# Editing a minibinder against a Leeuwenhoekiella DUF7793 protein

The target is a DUF7793 domain-containing protein from Leeuwenhoekiella.

Target sequence: MTMHNFLETDYARMRIADSILYFEYKPTQIRGIELARRIVSDRIQFQNGRAYPVLCDASNLLDADTIARNFFAYEGTLLTKAISFLVQPIHNKARAEFFVQSNTHLVPTGIFTNEEQALDFLKSYI

Starting minibinder sequence: MSEEEREFRRRNGKKHLRVFVKRLEEYGDVDMVLEYAQYAVRGNGKIKDPEKKEKIKKMLKELADKYDEEGKIDEEELERLVDLILEQ

Here is the predicted structure of the unmutated complex.
């Protein structure tokens, strides 16, 4: 049986496959609480009440301000079993490390520059 | 729901609700916190009973007020709140 679970918005693409939620940011800037709440709400509705390990591909994300980053660090973990952040090697790692340090007590979280390693981290949380 | 899944939801629900209680004054919106608590504990099941929703909001407010006054979360009451939200 094949299930099609896909959502595209102006800021991201997301899909569910093999019990993992894939979330890919488009090139975009995230400013303020209103957009941050919309982003989390859209994912929660897309998940239809089920929790998943999440692969969050932030490699294309241009910026997220302090308000958005704080919101994602706490409320952004709703309905996640674990989170892998996929980042580009040099530009995004320091920013993603801030999120990992600020929310590691809520869900298991890792930062990776390699998709295979990011998925390997998630496997034990399916 | 299996007993293992219920226990997992109770533990993770408690983790999230502790954060939401500490931040309730910052949010200033107990209805929003109720919505997030439902997601954290129940997933997609909305609580329909108006009296149960009001009881949960009162408990959230009381926990938040105690935290603001004493700097501590009343852990027994937090567990009761999670259990109340988890009930059908």
């Amino acid at each position: 049986m094949t299930m099609h679970n896909f959502l595209e918005t102006d800021y991201a693409r997301m899909r569910i496959a093999d019990s993992i939620l894939y979330f890919e940011y488009k090139p975009t800037q995230i400013r303020g609480i209103e957009l941050a709440r919309r982003i989390v709400s859209d994912r929660i509705q897309f998940q239809n009440g089920r929790a998943y390990p999440v692969l969050c591909d932030a490699s294309n994300l241009l910026d997220a301000d302090t308000i958005a980053r704080n919101f994602f660090a706490y409320e952004g973990t709703l309905l996640t079993k674990a989170i892998s952040f996929l980042v580009q090697p040099i530009h995004n790692k320091a920013r993603a490390e801030f999120f990992v340090q600020s929310n590691t007590h809520l869900v298991p979280t890792g930062i990776f520059t390699n998709e295979e390693q990011a998925l390997d981290f998630l496997k034990s949380y399916i | 729901m299996s007993e293992e899944e219920r226990e997992f939801r109770r533990r993770n629900g408690k983790k999230h609700l502790r954060v939401f209680v500490k931040r309730l004054e910052e949010y200033g919106d107990v209805d929003m916190v109720l919505e997030y608590a439902q997601y954290a504990v129940r997933g997609n099941g909305k609580i329909k009973d108006p009296e149960k929703k009001e009881k949960i909001k009162k408990m959230l407010k009381e926990l938040a007020d105690k935290y603001d006054e004493e700097g501590k979360i009343d852990e027994e009451e937090l567990e009761r709140l999670v259990d109340l939200i988890l009930e059908q």

All structures and binding effects described here are computed predictions, not experimental measurements.

## 1. Mutant N44Y

Of the two, the starting design and the N44Y mutant, neither is predicted to be the better binder. The edit replaces the small amide of Asn44, in a binder loop, with a large aromatic side chain. Neither design can be placed reliably on the target, so there are no contacts to compare. The starting design remains the reference, the best design so far and the one that receives the next edit.

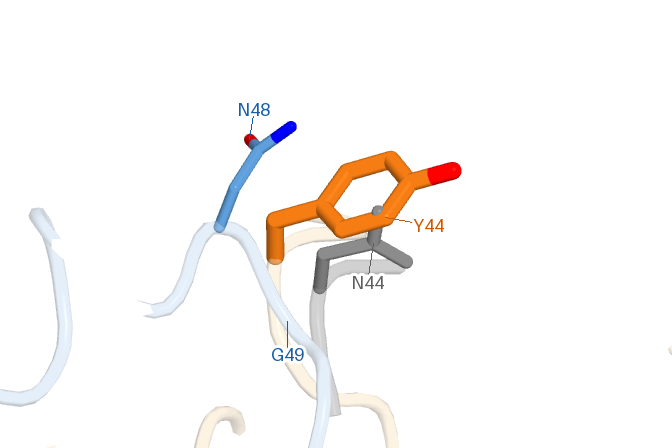
Binder edit N44Y, with the old side chain in gray, the new one in orange, and target residues Asn48 and Gly49 in blue. These views use one predicted model apiece and draw its polar contacts as dashes; only those that persist from model to model count as bonds in the text.

## 2. Mutant A40I

With A40I, the binder is predicted to bind more weakly than the reference. Ala40 lies in the binder's second helix. Isoleucine is bulkier and less favorable to helices than alanine, but with both binding modes uncertain, no contact accounts for the loss. Alanine stays.

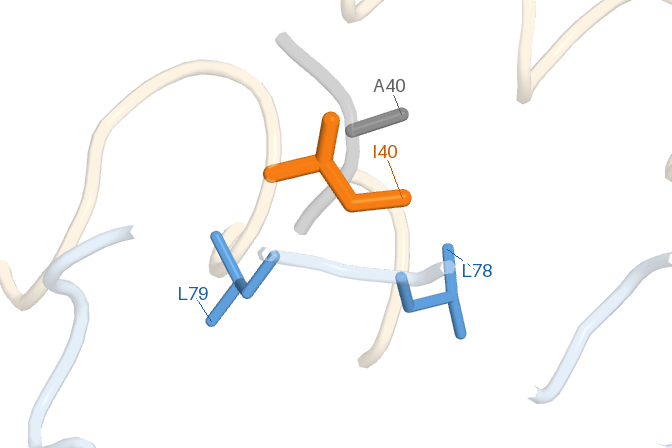
Binder edit A40I, shown with target residues Leu78 and Leu79.

## 3. Mutant F20D

The complex formed by the target and the binder bearing F20D is likely looser than with the reference. In the binder's first helix, the hydrophobic ring of Phe20 gives way to a short, negatively charged side chain. Neither design has a dependable placement, so the cause remains open. The edit is dropped.

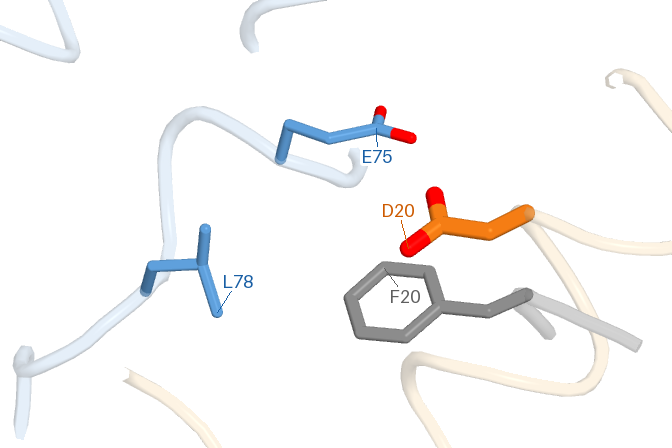
Binder edit F20D, shown with target residues Glu75 and Leu78.

## 4. Mutant F8W

Between the reference and the F8W mutant, the better predicted binder is the mutant. With Phe8 in its first helix, the binder has no well-defined position on the target. With Trp8 it settles into one, and the new side chain rests against target Ala51 and Lys81. The larger indole ring probably covers more of the nonpolar surface offered by an alanine methyl group and the hydrocarbon stem of a lysine. This mutant becomes the reference.

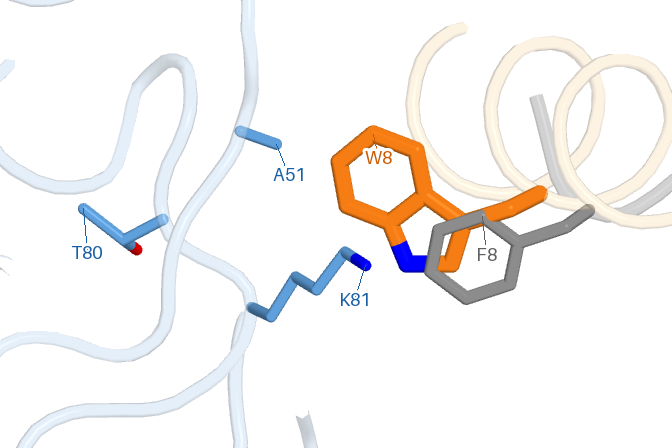
Binder edit F8W, shown with target residues Ala51, Thr80 and Lys81.

## 5. Mutant Y27F

The Y27F mutant is expected to bind more weakly than the reference. Tyr27, in a binder loop, both lies against target Glu75 and forms a hydrogen bond with it. Phenylalanine preserves the packing but lacks the hydroxyl group, and the bond disappears, which plausibly explains the decline.

Elsewhere, binder Arg9 loses a hydrogen bond to the backbone of target Gly49, and binder Tyr39 loses its packing against target Leu78. Tyrosine is retained.

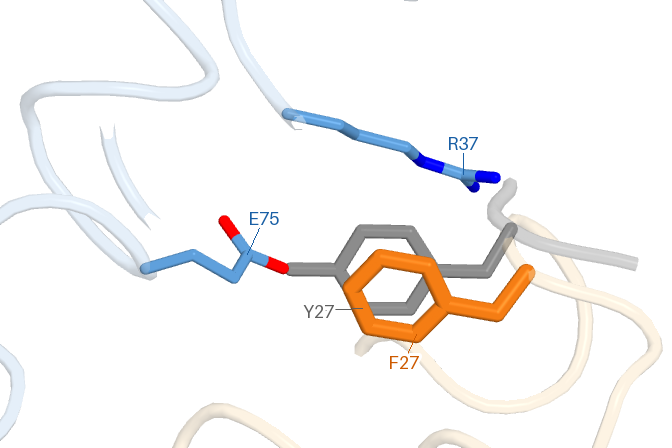
Binder edit Y27F, shown with target residues Arg37 and Glu75.

## 6. Mutant M32E

The modelled complex is tighter with M32E than with the reference. Met32, in the binder's second helix, simply leans against target Arg37, whereas Glu32 forms a salt bridge with it. Pairing the arginine's positive charge with a carboxylate appears to be worth more than the methionine contact, even though binder Phe20 no longer packs closely against target Leu78. The reference now carries F8W+M32E.

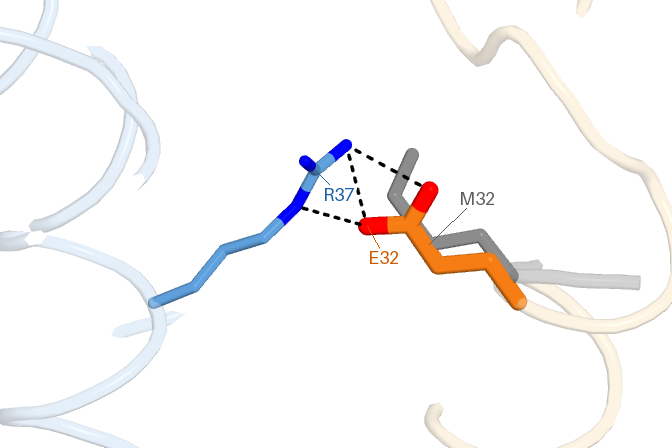
Binder edit M32E, shown with target residue Arg37.

## 7. Mutant F20V

Of the reference and the F20V mutant, neither emerges as the better predicted binder. Binder Phe20 now only grazes target Glu75 and Leu78, and the smaller valine makes no lasting contact with the target.

Binder His16 trades its hydrogen bond to target Thr77 for packing, while binder Tyr27 and Tyr36 lose their packing against target Glu75 and Phe71, respectively. These shifts have little net effect, suggesting that the ring at position 20 is dispensable. The reference is unchanged.

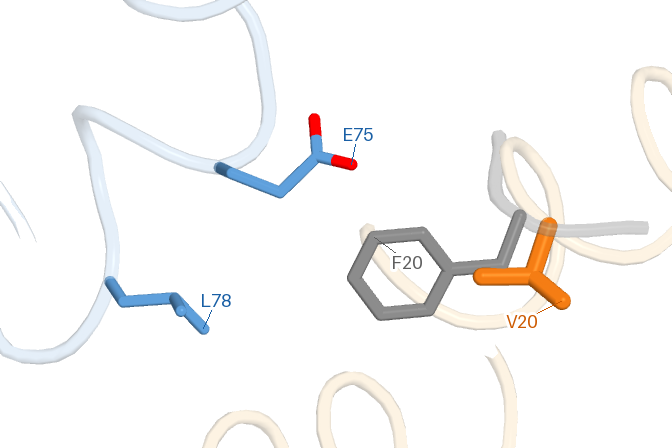
Binder edit F20V, shown with target residues Glu75 and Leu78.

## 8. Mutant F20N

With F20N, the binder is computed to bind about as strongly as the reference. Of phenylalanine's faint contacts with target Glu75 and Leu78, Asn20 retains only the former. Binder Trp8 and His16 gain packing against target Thr80 and Thr77, respectively, and binder Tyr36 loses it against target Leu78.

Position 20 thus tolerates a neutral polar group as well as a hydrophobic one. The earlier aspartate may have suffered from its negative charge near target Glu75, although it was tried in a design of uncertain placement. Phe20 stays in the binder.

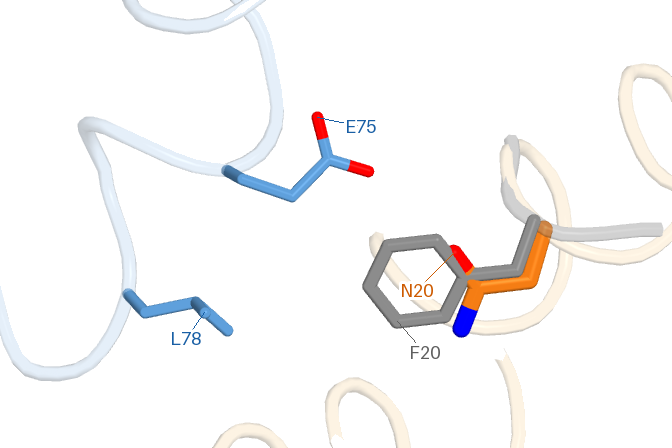
Binder edit F20N, shown with target residues Glu75 and Leu78.

## 9. Mutant W8V

The complex with the binder bearing W8V is likely far looser than with the reference. The edit removes the indole that lies against target Ala51 and Lys81, and the binder ceases to have a reliable placement. Since neither phenylalanine nor valine supports a defined complex, binder Trp8 seems to be an anchor that depends on its broad ring surface. Tryptophan is kept.

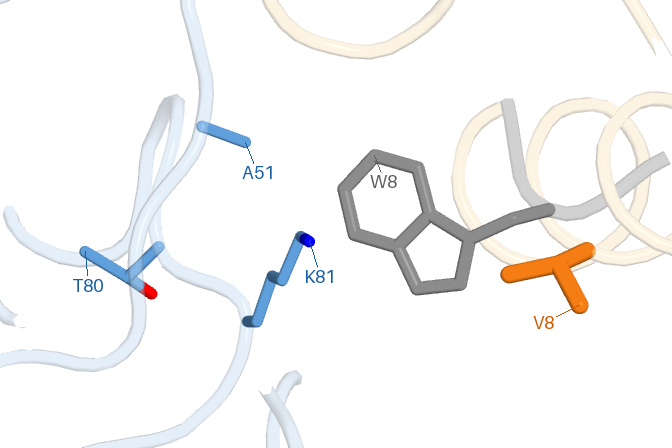
Binder edit W8V, shown with target residues Ala51, Thr80 and Lys81.

## 10. Mutant A40S

Of the two, the reference and the A40S mutant, the better predicted binder is the reference. Alanine and serine at binder position 40 both just brush target Leu78, and binder Phe20 even gains packing against target Glu75 and Leu78. The contacts therefore do not explain the loss. One possibility is that a hydroxyl group is poorly accommodated beside the hydrophobic leucine. The edit is set aside.

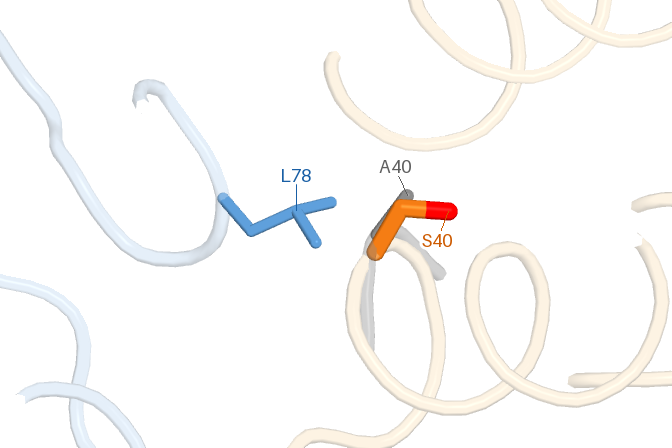
Binder edit A40S, shown with target residue Leu78.

## 11. Mutant A40R

The A40R mutant is predicted to bind far more weakly than the reference. Binder Ala40 makes only glancing contact with target Leu78, yet arginine in its place leaves the complex without a well-defined arrangement. A long, charged side chain probably cannot fit between the binder's second helix and the target loop carrying Leu78. A residue with little contact can still matter because of the room it leaves. Alanine remains.

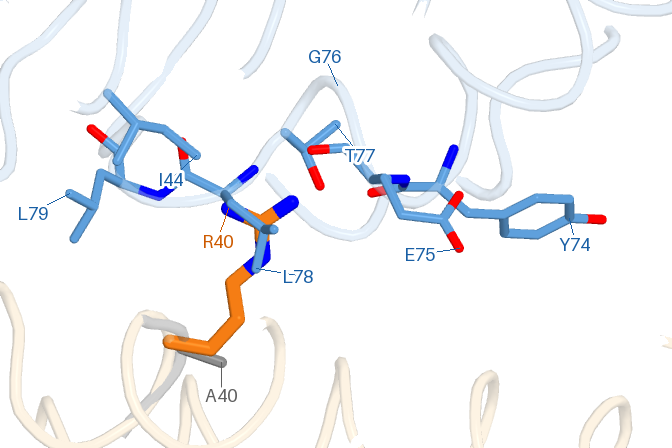
The A40R mutant laid onto the reference pose, with target residues including Ile44, Tyr74, Glu75, Leu78 and Leu79.

## 12. Mutant R9F

The complex formed with the R9F mutant is predicted to be far tighter than with the reference. Arg9, in the binder's first helix, only skims target Gly49, whereas Phe9 packs against target Leu79. An aromatic ring suits that hydrophobic side chain and probably extends the nonpolar patch begun by neighboring binder Trp8.

Other contacts along the helix change too and may contribute. Binder Glu5 gains a salt bridge with target Arg50, binder Trp8 adds packing against target Thr80, and binder His16 exchanges its hydrogen bond to target Thr77 for packing. The reference becomes F8W+R9F+M32E.

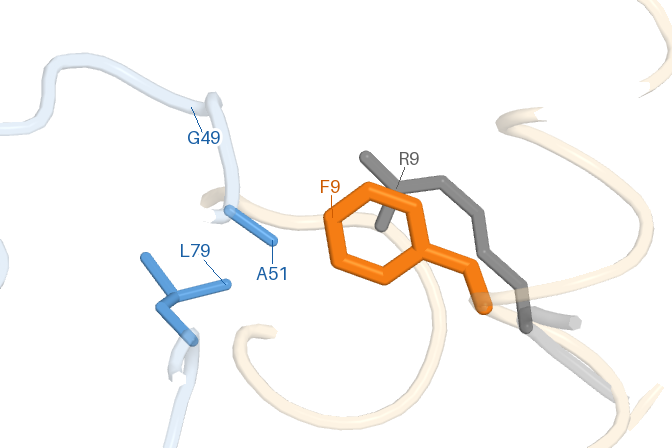
Binder edit R9F, shown with target residues Gly49, Ala51 and Leu79.

## 13. Mutant Y27W

Between the reference and the Y27W mutant, the better predicted binder is the reference, by a wide margin. Binder Trp27 still packs against target Glu75 and also reaches target Phe71, but tyrosine's hydrogen bond to Glu75 is lost. Binder Phe20 and Glu32 gain packing against target Glu75 and Arg37, respectively, and binder His16 returns from packing to hydrogen bonding with target Thr77.

The added contacts do not compensate. Both phenylalanine and tryptophan forfeit the bond at position 27, which points to the tyrosine hydroxyl as the useful feature, and the indole's bulk may impose a further cost. Tyrosine stays.

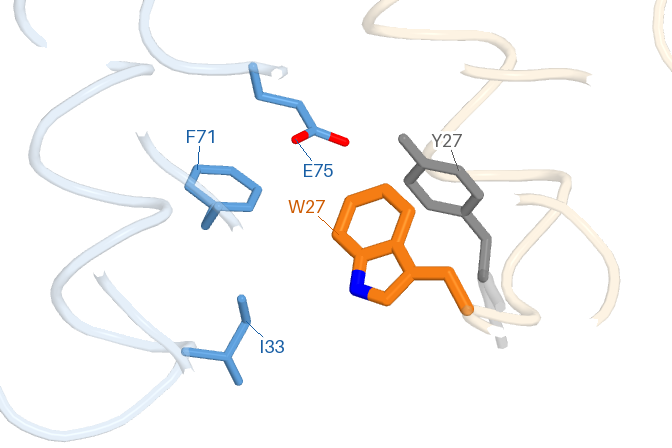
Binder edit Y27W, shown with target residues Ile33, Phe71 and Glu75.

## 14. Mutant A40K

With A40K, the binder is expected to bind far more weakly than the reference. Where binder Ala40 sits lightly beside target Leu78, lysine, like arginine, leaves no trustworthy binding mode. Together with the isoleucine and serine results, this suggests that the position needs a side chain that is both small and nonpolar. The edit is discarded.

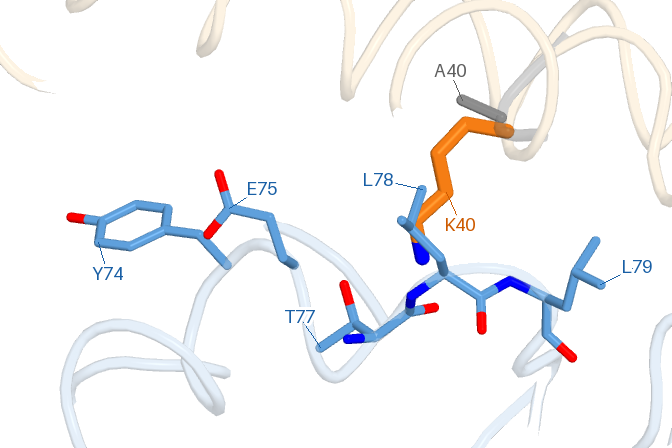
The A40K mutant laid onto the reference pose, with target residues Tyr74, Glu75, Thr77, Leu78 and Leu79.

## 15. Mutant E62K

The complex with the binder bearing E62K is likely about as tight as with the reference. Position 62 lies in the binder's third helix, and neither glutamate nor lysine there engages the target consistently. This presumably explains why even a charge reversal has so little effect. The reference stands.

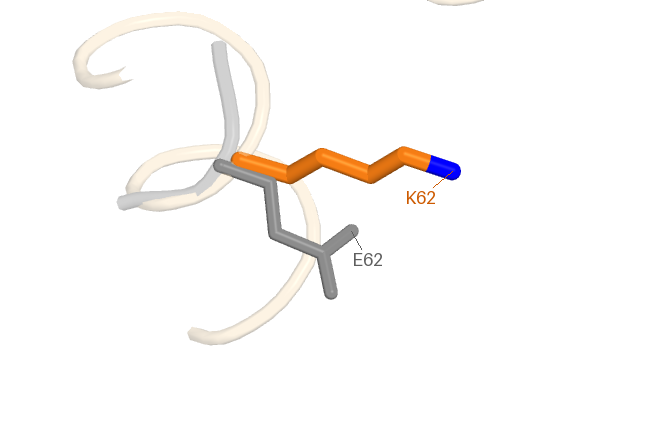
Binder edit E62K, with no target residue close enough to be drawn.

## 16. Mutant E5S

Of the reference and the E5S mutant, neither is predicted to bind appreciably better. Glu5, in the binder's first helix, forms a salt bridge with target Arg50, while Ser5 has no persistent target contact. The bridge apparently adds little, perhaps because the attraction only just repays the cost of drawing the charged groups away from water. The edit is not carried forward.

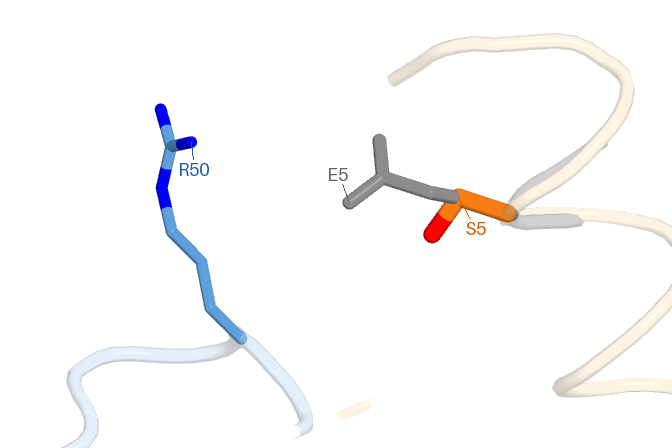
Binder edit E5S, shown with target residue Arg50.

## The final design and what the target wants

The best design overall is F8W+R9F+M32E. It is predicted to bind far better than the starting design, and its interface is modelled with confidence.

Final sequence: MSEEEREWFRRNGKKHLRVFVKRLEEYGDVDEVLEYAQYAVRGNGKIKDPEKKEKIKKMLKELADKYDEEGKIDEEELERLVDLILEQ

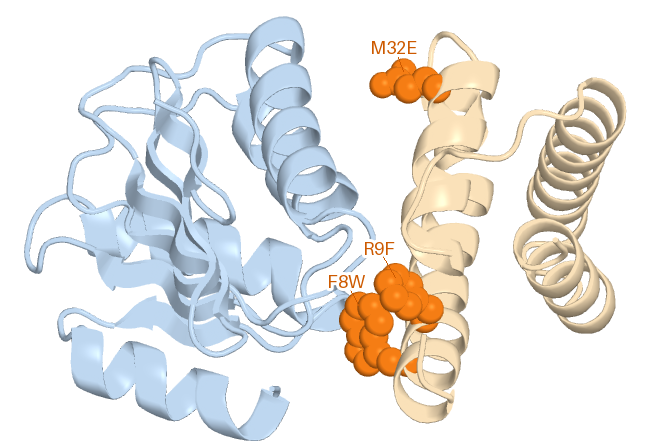
The whole final complex, with the target in pale blue, the binder in pale orange, and the side chains changed by F8W+R9F+M32E as orange spheres.

The predictions favor neighboring aromatic residues on the binder's first helix: Trp8 against target Ala51, Thr80 and Lys81, and Phe9 against target Leu79. They also favor specific polar partners, with binder Tyr27 hydrogen bonding to target Glu75 and binder Glu32 pairing with target Arg37. At binder position 40, beside target Leu78, small, nonpolar alanine is preferred to every replacement tried.

Several unedited residues complete the modelled interface, so their individual importance is untested. On the binder's first helix, His16 lies against target Thr77 and Leu78, while binder Val19 and Arg23 meet target Tyr74, the arginine also forming a salt bridge with target Glu75. On the second helix, binder Tyr36 contacts target Phe71, Glu75 and Leu78, and binder Tyr39 rests on target Ile44 and hydrogen bonds to target Gln45.

The binder appears to tolerate serine at position 5, valine or asparagine at 20, and lysine at 62. The predictions argue against shrinking its Trp8, exchanging its Tyr27 for a ring without the hydroxyl and, less certainly, placing aspartate at 20. They also disfavor added bulk or polarity at position 40, especially a long, positively charged side chain.